# Designing a minibinder against HPr

The surface this binder covers is a mostly helical patch of the phosphocarrier protein HPr from Planctomycetota, where several methionines lie among charged and polar side chains. The binder, 87 residues long, meets it with two helices and the loop between them.

Target sequence: MPDDLEQAQREVVITNRQGLHARPVMKFVDLAMQYPCEVSVINGQQRADGKSPMEMMLLVGVPGTRLTLHARGERAAAALEALAQLIDSKFGED

Starting binder: DNERLERFLRNLIAPAAENYDPADLRRFFTAAVREFLPSGPEYAKRQIREMMKILKRLREEYKGNPIIQEIIELLMEVLEEILAELN

This is the structural model for those sequences.
Amino acid sequence: MPDDLEQAQREVVITNRQGLHARPVMKFVDLAMQYPCEVSVINGQQRADGKSPMEMMLLVGVPGTRLTLHARGERAAAALEALAQLIDSKFGED
Amino acid sequence: DNERLERFLRNLIAPAAENYDPADLRRFFTAAVREFLPSGPEYAKRQIREMMKILKRLREEYKGNPIIQEIIELLMEVLEEILAELN
Repeated sequence: MPDDLEQAQREVVITNRQGLHARPVMKFVDLAMQYPCEVSVINGQQRADGKSPMEMMLLVGVPGTRLTLHARGERAAAALEALAQLIDSKFGED
Repeated sequence: DNERLERFLRNLIAPAAENYDPADLRRFFTAAVREFLPSGPEYAKRQIREMMKILKRLREEYKGNPIIQEIIELLMEVLEEILAELN
């Protein structure tokens, strides 16, 4: 069958007080893994695979950081909506 | 190779020192190690044993830093748990 060419992109801002530390990283990765699409997180020139705990942890994400979420493939838009909601809710912190 | 393994371990330790919470870190370390290891159990066991040797050296390197000491001990615990699962 033809590949799913759905793409989505969304800008978000890290607003939880501790930023992108181990707990938010794992919440993000676990949620991204529920979707079949590719997920990328971009911080300026840094890019992380949104399904990789190590790459996400090495991505610098202090409070106030603007990130670009990009997804490609099946359910890309649904994935980004869920991930943006997680970020907008401050990963359940604060 | 040992250089790749040491780089991986140092990349786990450095950000962990920035925000130390052992429960959050245990979950992160477990996921990161499982993703890093090869799928063959004999290869994975060999890499874990090499990582343990490296961590013992790093424990000496950082013996003046109690937070990094705790992080290394936590990493060793995670590695031992994964090794036991492979047996």

Every structure and outcome here comes from a computational prediction, and none from an assay. Each mutant is made from the best design so far, called the incumbent, and compared with it. Edits always refer to the binder.

## The two helices and their connecting loop

Does predicted binding survive F8L/N11Q/N19Y/E35A intact? No, it weakens sharply. In the starting binder, Phe8 and Asn11 of helix 1 rest on the target's Met54, loop residue Asn19 hydrogen-bonds to its Gln18, and Glu35 of helix 2 lies against its Ser52. The mutant has no reliable pose, and the blame cannot be divided among the four edits.

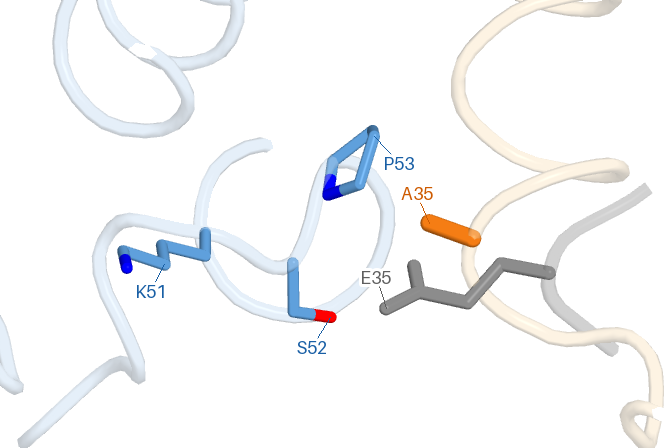
E35A near the target's Lys51, Ser52 and Pro53, with the old side chain gray, the new one orange and target residues blue. Each close-up shows one of several predicted models, with close polar atoms joined by dashes; some don't hold up in repeat predictions, and the text doesn't count them.

True or false: L12F/D24E/R27F/F28N is predicted to favor binding. False; it strongly disfavors it. The binder's Phe28, in helix 2, touches the target's Ala22, Met26, Pro53, Met54 and Met57, a nonpolar patch that small, polar asparagine would probably cover poorly. But the mutant also gives up Arg27's salt bridge to the target's Asp30, and it yields no dependable complex in which to separate the effects.

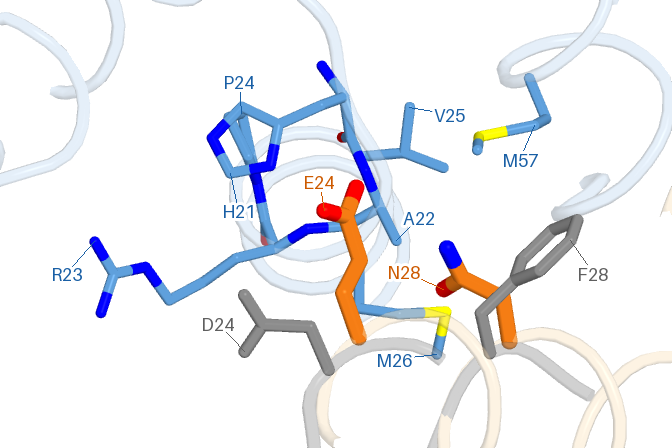
F28N and D24E overlaid on the earlier pose, near the target's Ala22, Arg23, Met26 and Met57.

If we introduced N11S/P15A/R27Q/F28V, should we expect the binder to improve? No, expect a steep decline, with no clear placement on the target. Valine keeps binder position 28 hydrophobic but lacks the ring's reach. That may matter, although the Arg27 salt bridge also goes, and two helix 1 side chains facing the target's Met54, Met57 and Leu58 shrink.

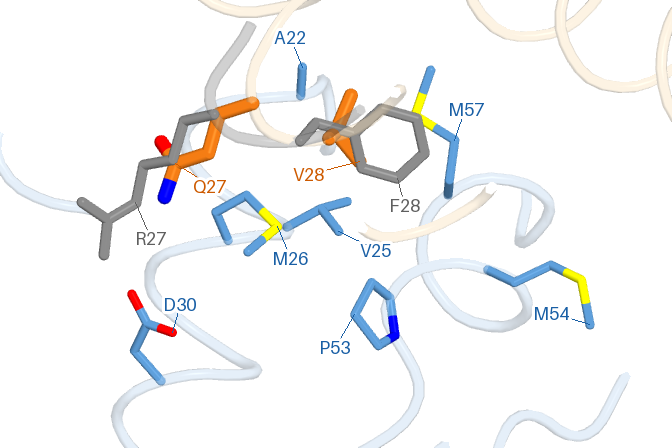
F28V and R27Q beside the target's Met26, Asp30, Pro53 and Met57.

Does modelled binding come through D24W intact? No, it falls a long way. Asp24, in the binder's helix 2, lies against the target's Arg23. Tryptophan keeps that contact and reaches Met26 as well, but the binder shifts and helix 1 trades partners. The extra surface apparently does not make up for putting a bulky, neutral ring where an acid faced a positive charge.

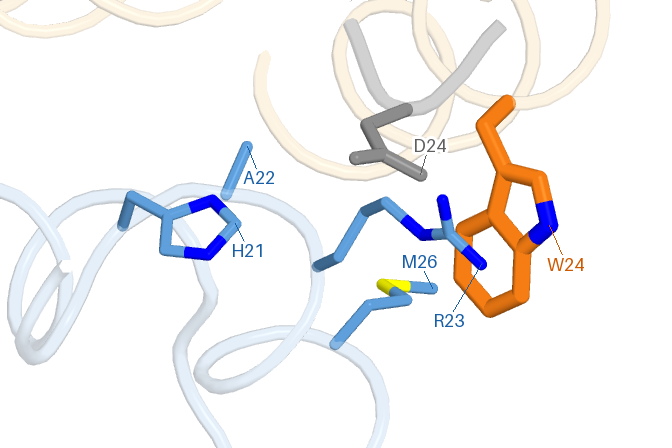
D24W with the target's His21, Ala22, Arg23 and Met26.

True or false: L12Y should favor binding. False; it is predicted to do great harm. Leu12, in the binder's helix 1, rests on the target's Met54, and with tyrosine there the model cannot place the binder confidently. A rigid ring with a polar tip may not fit the space leucine occupies.

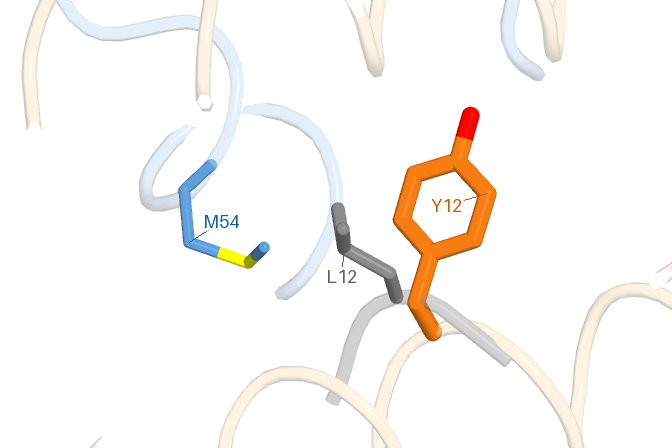
L12Y overlaid on the earlier pose, beside the target's Met54.

## Helix 2 across the methionine patch

If we introduced R7Q/R27Y/F28Y/L37A, should we expect a better binder? Yes, improvement is expected, and this mutant becomes the incumbent. The binder's Tyr27 replaces the salt bridge with a hydrogen bond to the target's Asp30, while also lying on Met26. Tyr28 covers much of the old phenylalanine patch, exchanges Met54 for Val25, and hydrogen-bonds to the backbone of Pro53. Tyrosine suits such sites because it offers both a flat packing face and a hydroxyl.

The pose shifts too. The binder's Gln7, previously an arginine with no steady partner, joins Arg4 and Phe8 on the target's Leu58, while position 37 stays out of contact. Helix 1 loses the same three contacts it lost with D24W, so those losses alone are a poor guide. No single edit can claim the gain.

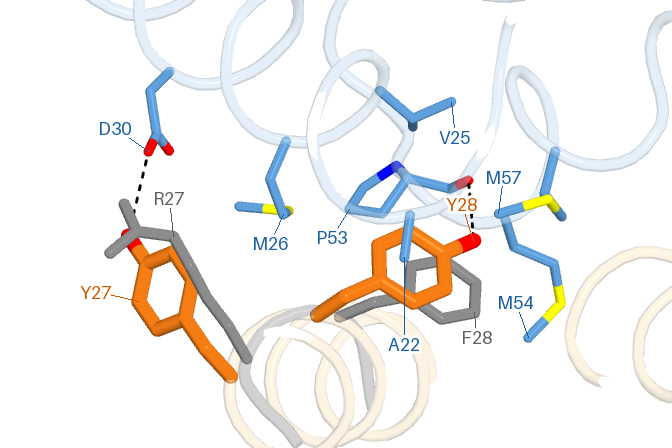
F28Y and R27Y among the target's Val25, Met26, Asp30, Pro53 and Met57.

Is predicted binding preserved after E35V? No, it drops sharply. In the new incumbent, Glu35 of helix 2 lies along the target's Ser52, Pro53 and Met54, hydrogen-bonding to Ser52 and the Met54 backbone. Valine can make neither bond, which likely explains why no convincing pose remains.

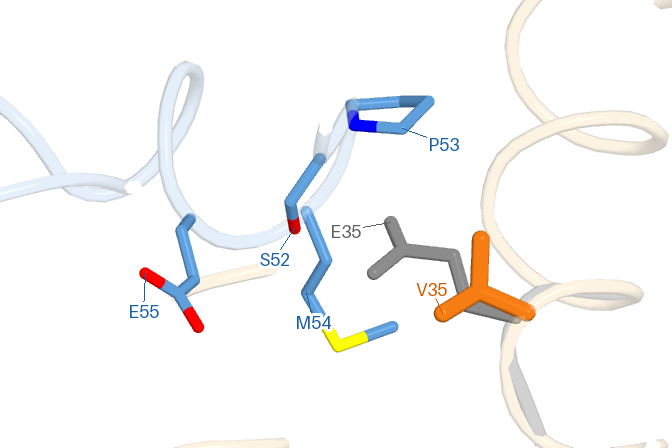
E35V overlaid on the earlier pose, near the target's Ser52, Pro53, Met54 and Glu55.

## Helix 1 beside Met54, Met57 and Leu58

True or false: the model expects L12V to favor binding. False; it expects a large loss. The binder's Leu12 only grazes the target's Ala22 and Met57, and valine has no steady contact. So small a change hardly explains the result. Leucine may also help hold the binder's own helices in place.

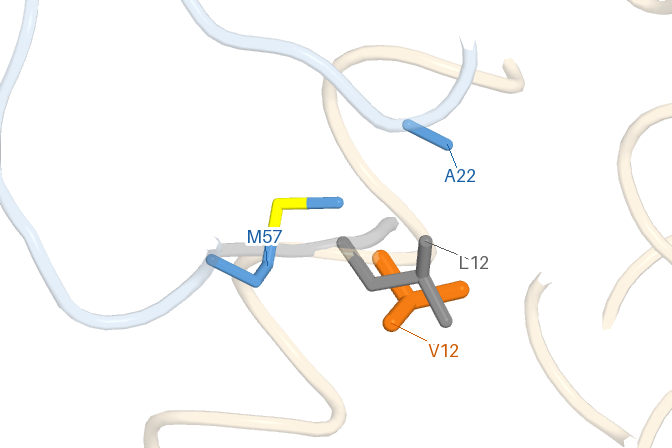
L12V near the target's Ala22 and Met57.

Would we expect F8I to improve the binder? No, expect a severe decline. The binder's Phe8 spans the target's Met54, Met57 and Leu58, and the isoleucine mutant finds no trustworthy pose. Methionines pack well against aromatic faces, so being hydrophobic may not be enough here.

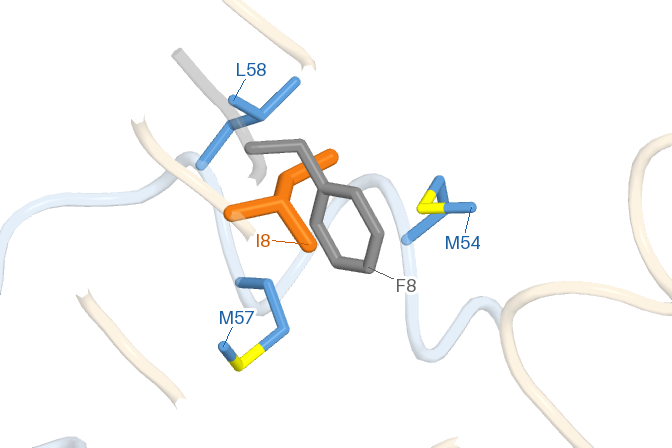
F8I against the target's Met54, Met57 and Leu58.

Does computed binding withstand F8R/N11E/N19F/F36L? No, it weakens greatly, and the pose is unresolved. The edits put a charge on the target's nonpolar cluster, remove the amide with which the binder's Asn11 bonds to the Met57 backbone, and take helix 2's Phe36 ring away from Met54. Any of these could contribute, as could the loop edit.

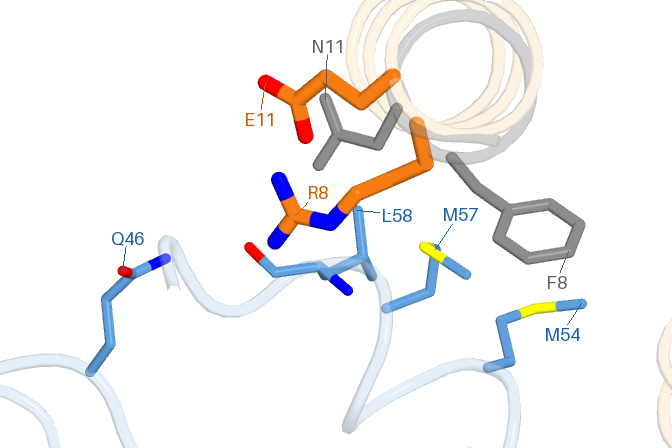
F8R and N11E overlaid on the earlier pose, near the target's Gln46, Met54, Met57 and Leu58.

## The rim and the center

True or false: S39K is predicted to favor binding. True, and this mutant is the new incumbent, keeping the four earlier edits. Neither serine nor lysine at this helix 2 position touches the target steadily, so contacts do not explain the gain. Lysine's greater tendency to form helices is one possibility.

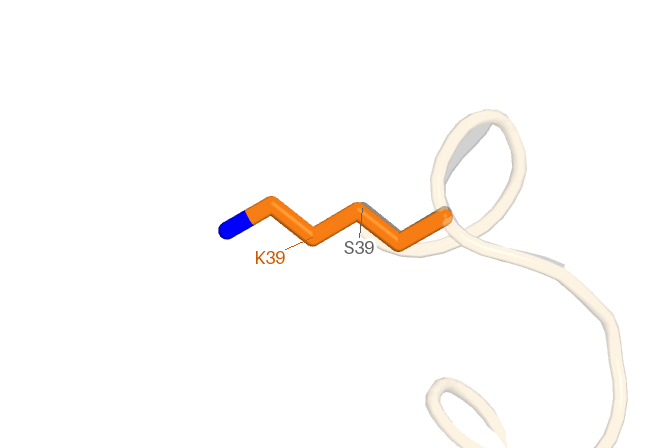
S39K, with no target residue close enough to be drawn.

If we introduced P15G, should we expect an improvement? No, expect a decline, though a more moderate one. Pro15, in the binder's helix 1, now sits against the target's His21, which glycine scarcely reaches. Losing proline's compact ring and its restraint on the backbone could both be costly.

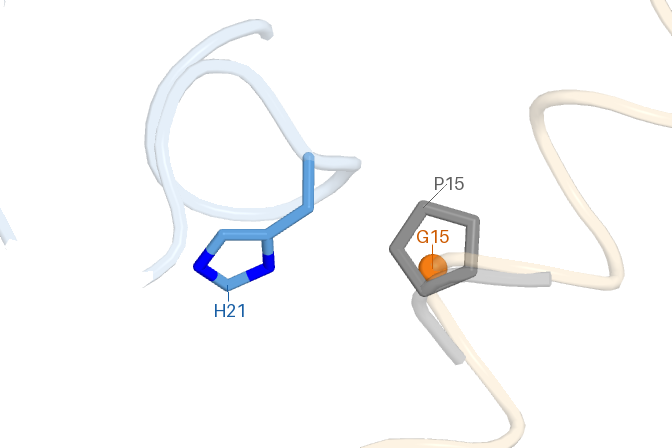
P15G beside the target's His21.

Does predicted binding survive F8L/N19Q/D24N/A31E? No, it deteriorates badly, leaving no settled pose. Besides losing the Phe8 ring, the binder gives up the charge that Asp24 now uses in a salt bridge to the target's Arg23. It also puts an acid where Ala31 of helix 2 touches the target's nonpolar Met26. Their separate costs are unknown.

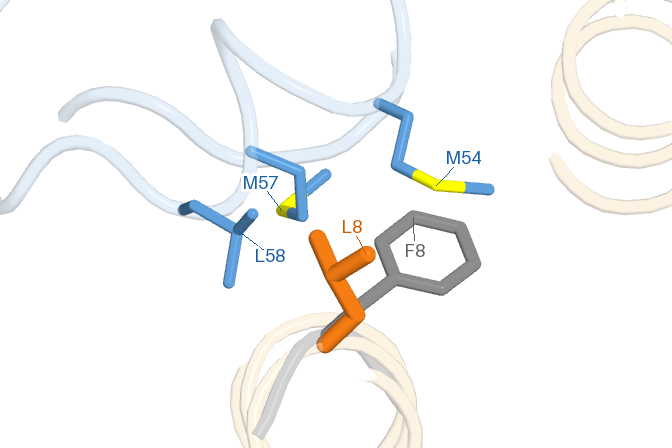
F8L overlaid on the earlier pose, against the target's Met54, Met57 and Leu58.

True or false: with Lys39 now in the binder, F8I should favor binding. False; the predicted penalty is again large. This time there is a pose, in which Ile8 touches the same three target residues as phenylalanine, while the binder's Asn11 loses its packing against Met57. Having the same neighbors apparently does not guarantee the same fit.

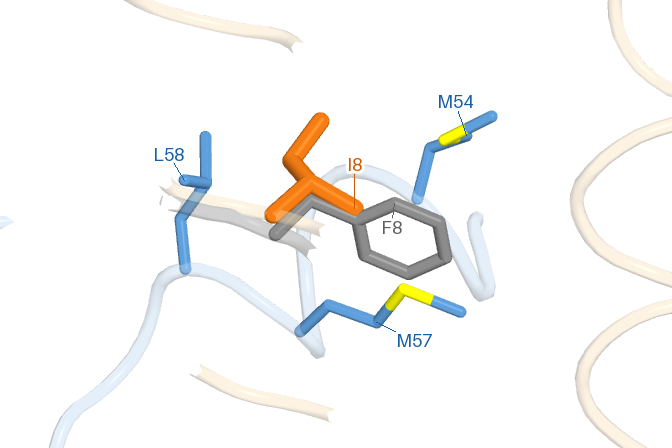
F8I with the target's Met54, Met57 and Leu58.

Should we expect L12I to improve the binder? No, expect a major decline. The binder's Leu12 lies against the target's Met57 in this incumbent, and its isomer leaves the complex uncertain. Isoleucine branches closer to the backbone, so the failures of smaller, larger and equal-sized replacements together suggest a need for leucine's particular shape.

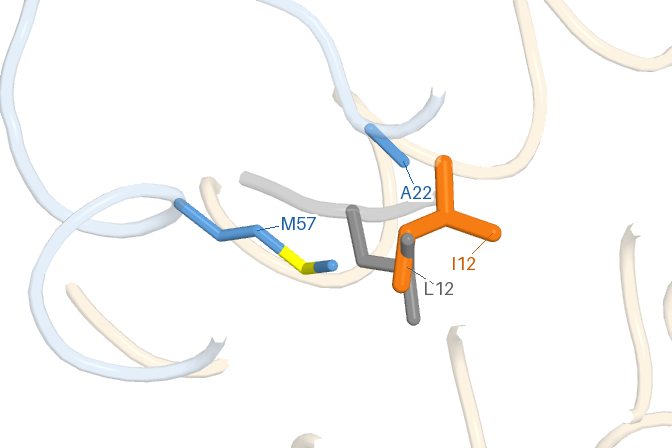
L12I near the target's Ala22 and Met57.

Does modelled binding hold up under A32V? No, it is far weaker. Ala32, in the binder's helix 2, just brushes the target's Pro53 and Met54, and valine presses on both. Meanwhile the binder's Asp21 loses its salt bridge to the target's Arg23, Asp24 loses its packing there, and Glu35 loses its packing on Met54. The added bulk may act as a wedge.

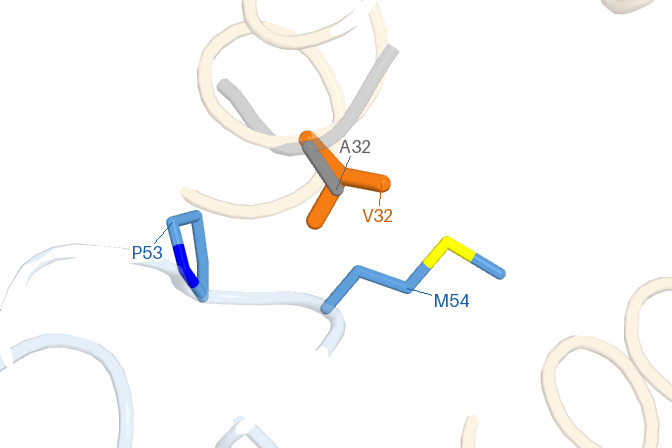
A32V against the target's Pro53 and Met54.

## The loop and its flanking helices

True or false: F8E/D21N/Y28R/F36Y is expected to favor binding. False; it is strongly unfavorable, and no credible pose emerges. Charged side chains replace the binder's Phe8 and Tyr28, both on nonpolar target surface, while loop residue Asp21 loses the charge it pairs with the target's Arg23. These are plausible causes, though none is isolated, nor is the hydroxyl added at position 36.

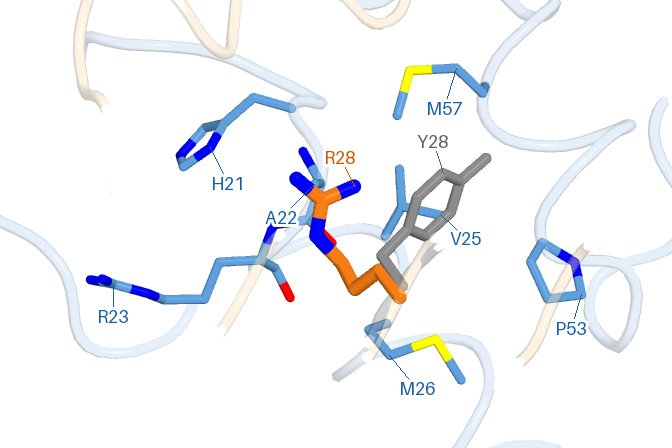
Y28R overlaid on the earlier pose, near the target's Ala22, Val25, Met26, Pro53 and Met57.

If we introduced P15L/N19D/D21E/A32S, should we expect a better binder? No, expect a large decline. The binder's Leu15 adds the target's Met57 to its His21 contact, Ser32 settles on Met54, and Asp19 remains peripheral. Glu21, although still acidic, no longer forms the salt bridge to the target's Arg23. Geometry may matter as much as charge there, but all four edits remain suspects.

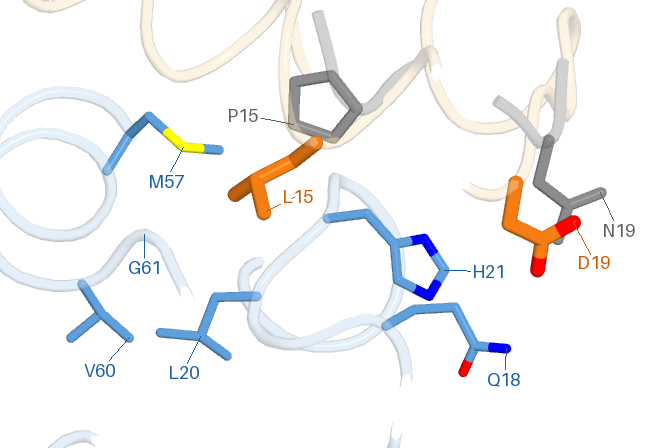
P15L and N19D near the target's Gln18, His21 and Met57.

Does predicted binding survive L5E/N19S/A31M/E35A intact? No, it weakens drastically. The binder's Met31 reaches the target's Pro53 as well as Met26, but Ala35 cannot form glutamate's hydrogen bonds. Positions 5 and 19 lose their faint contacts, and helix 1 loses links to the target's His21, Met57 and Leu58. The result agrees with E35V, without singling out position 35.

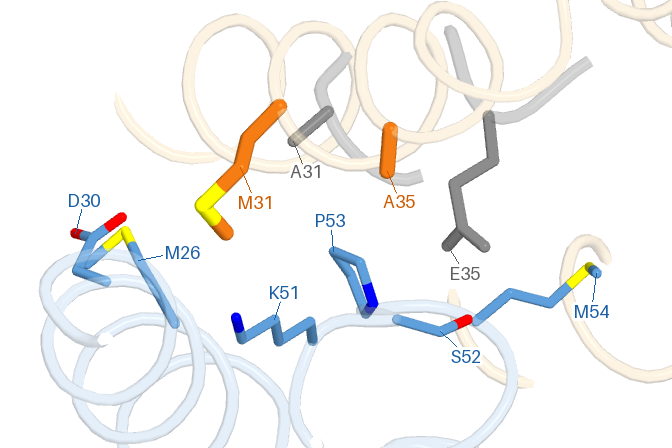
E35A and A31M near the target's Met26, Ser52, Pro53 and Met54.

## What this surface asks of a binder

The best design overall carries R7Q/R27Y/F28Y/L37A/S39K. It is predicted to bind better than the starting binder, and its interface is modelled with confidence.

Final binder: DNERLEQFLRNLIAPAAENYDPADLRYYFTAAVREFAPKGPEYAKRQIREMMKILKRLREEYKGNPIIQEIIELLMEVLEEILAELN

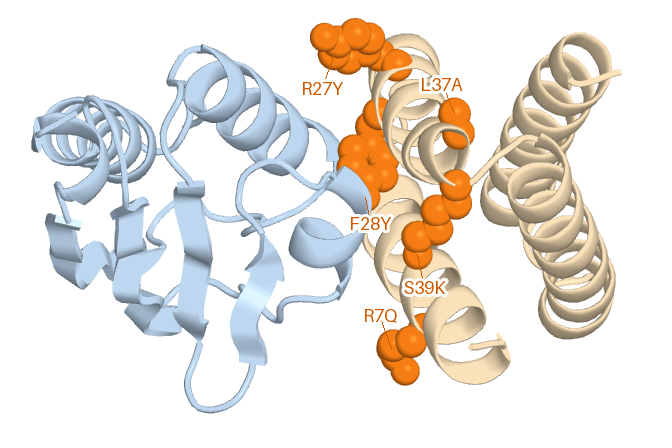
The final complex, with the target pale blue, the binder pale orange and side chains that differ from the start as orange spheres.

The predictions favor aromatic cover for the target's methionines. The binder's Phe8 spans Met54, Met57 and Leu58, Tyr28 covers the patch around Met26 and Pro53, and Phe36 adds to the packing on Met54. Tyr27 and Tyr28 also supply hydrogen bonds, though their benefit is seen only within a group of edits.

Around this core, the predictions favor well-placed polar groups: the binder's Glu35 at the target's Ser52 and Met54 backbone, Asn11 at the Met57 backbone, and Asp21 and Asp24 at Arg23. They also prefer leucine at binder position 12, proline at 15, alanine at 32 and, away from the contacts, lysine at 39.

Single edits warn most clearly against replacing the ring at binder position 8 with isoleucine, reshaping Leu12, removing the Glu35 carboxylate, or adding bulk at 24 or 32. Combined edits suggest keeping charges off the nonpolar patch. In these models, an extra contact is no advantage when it disturbs the fit around it.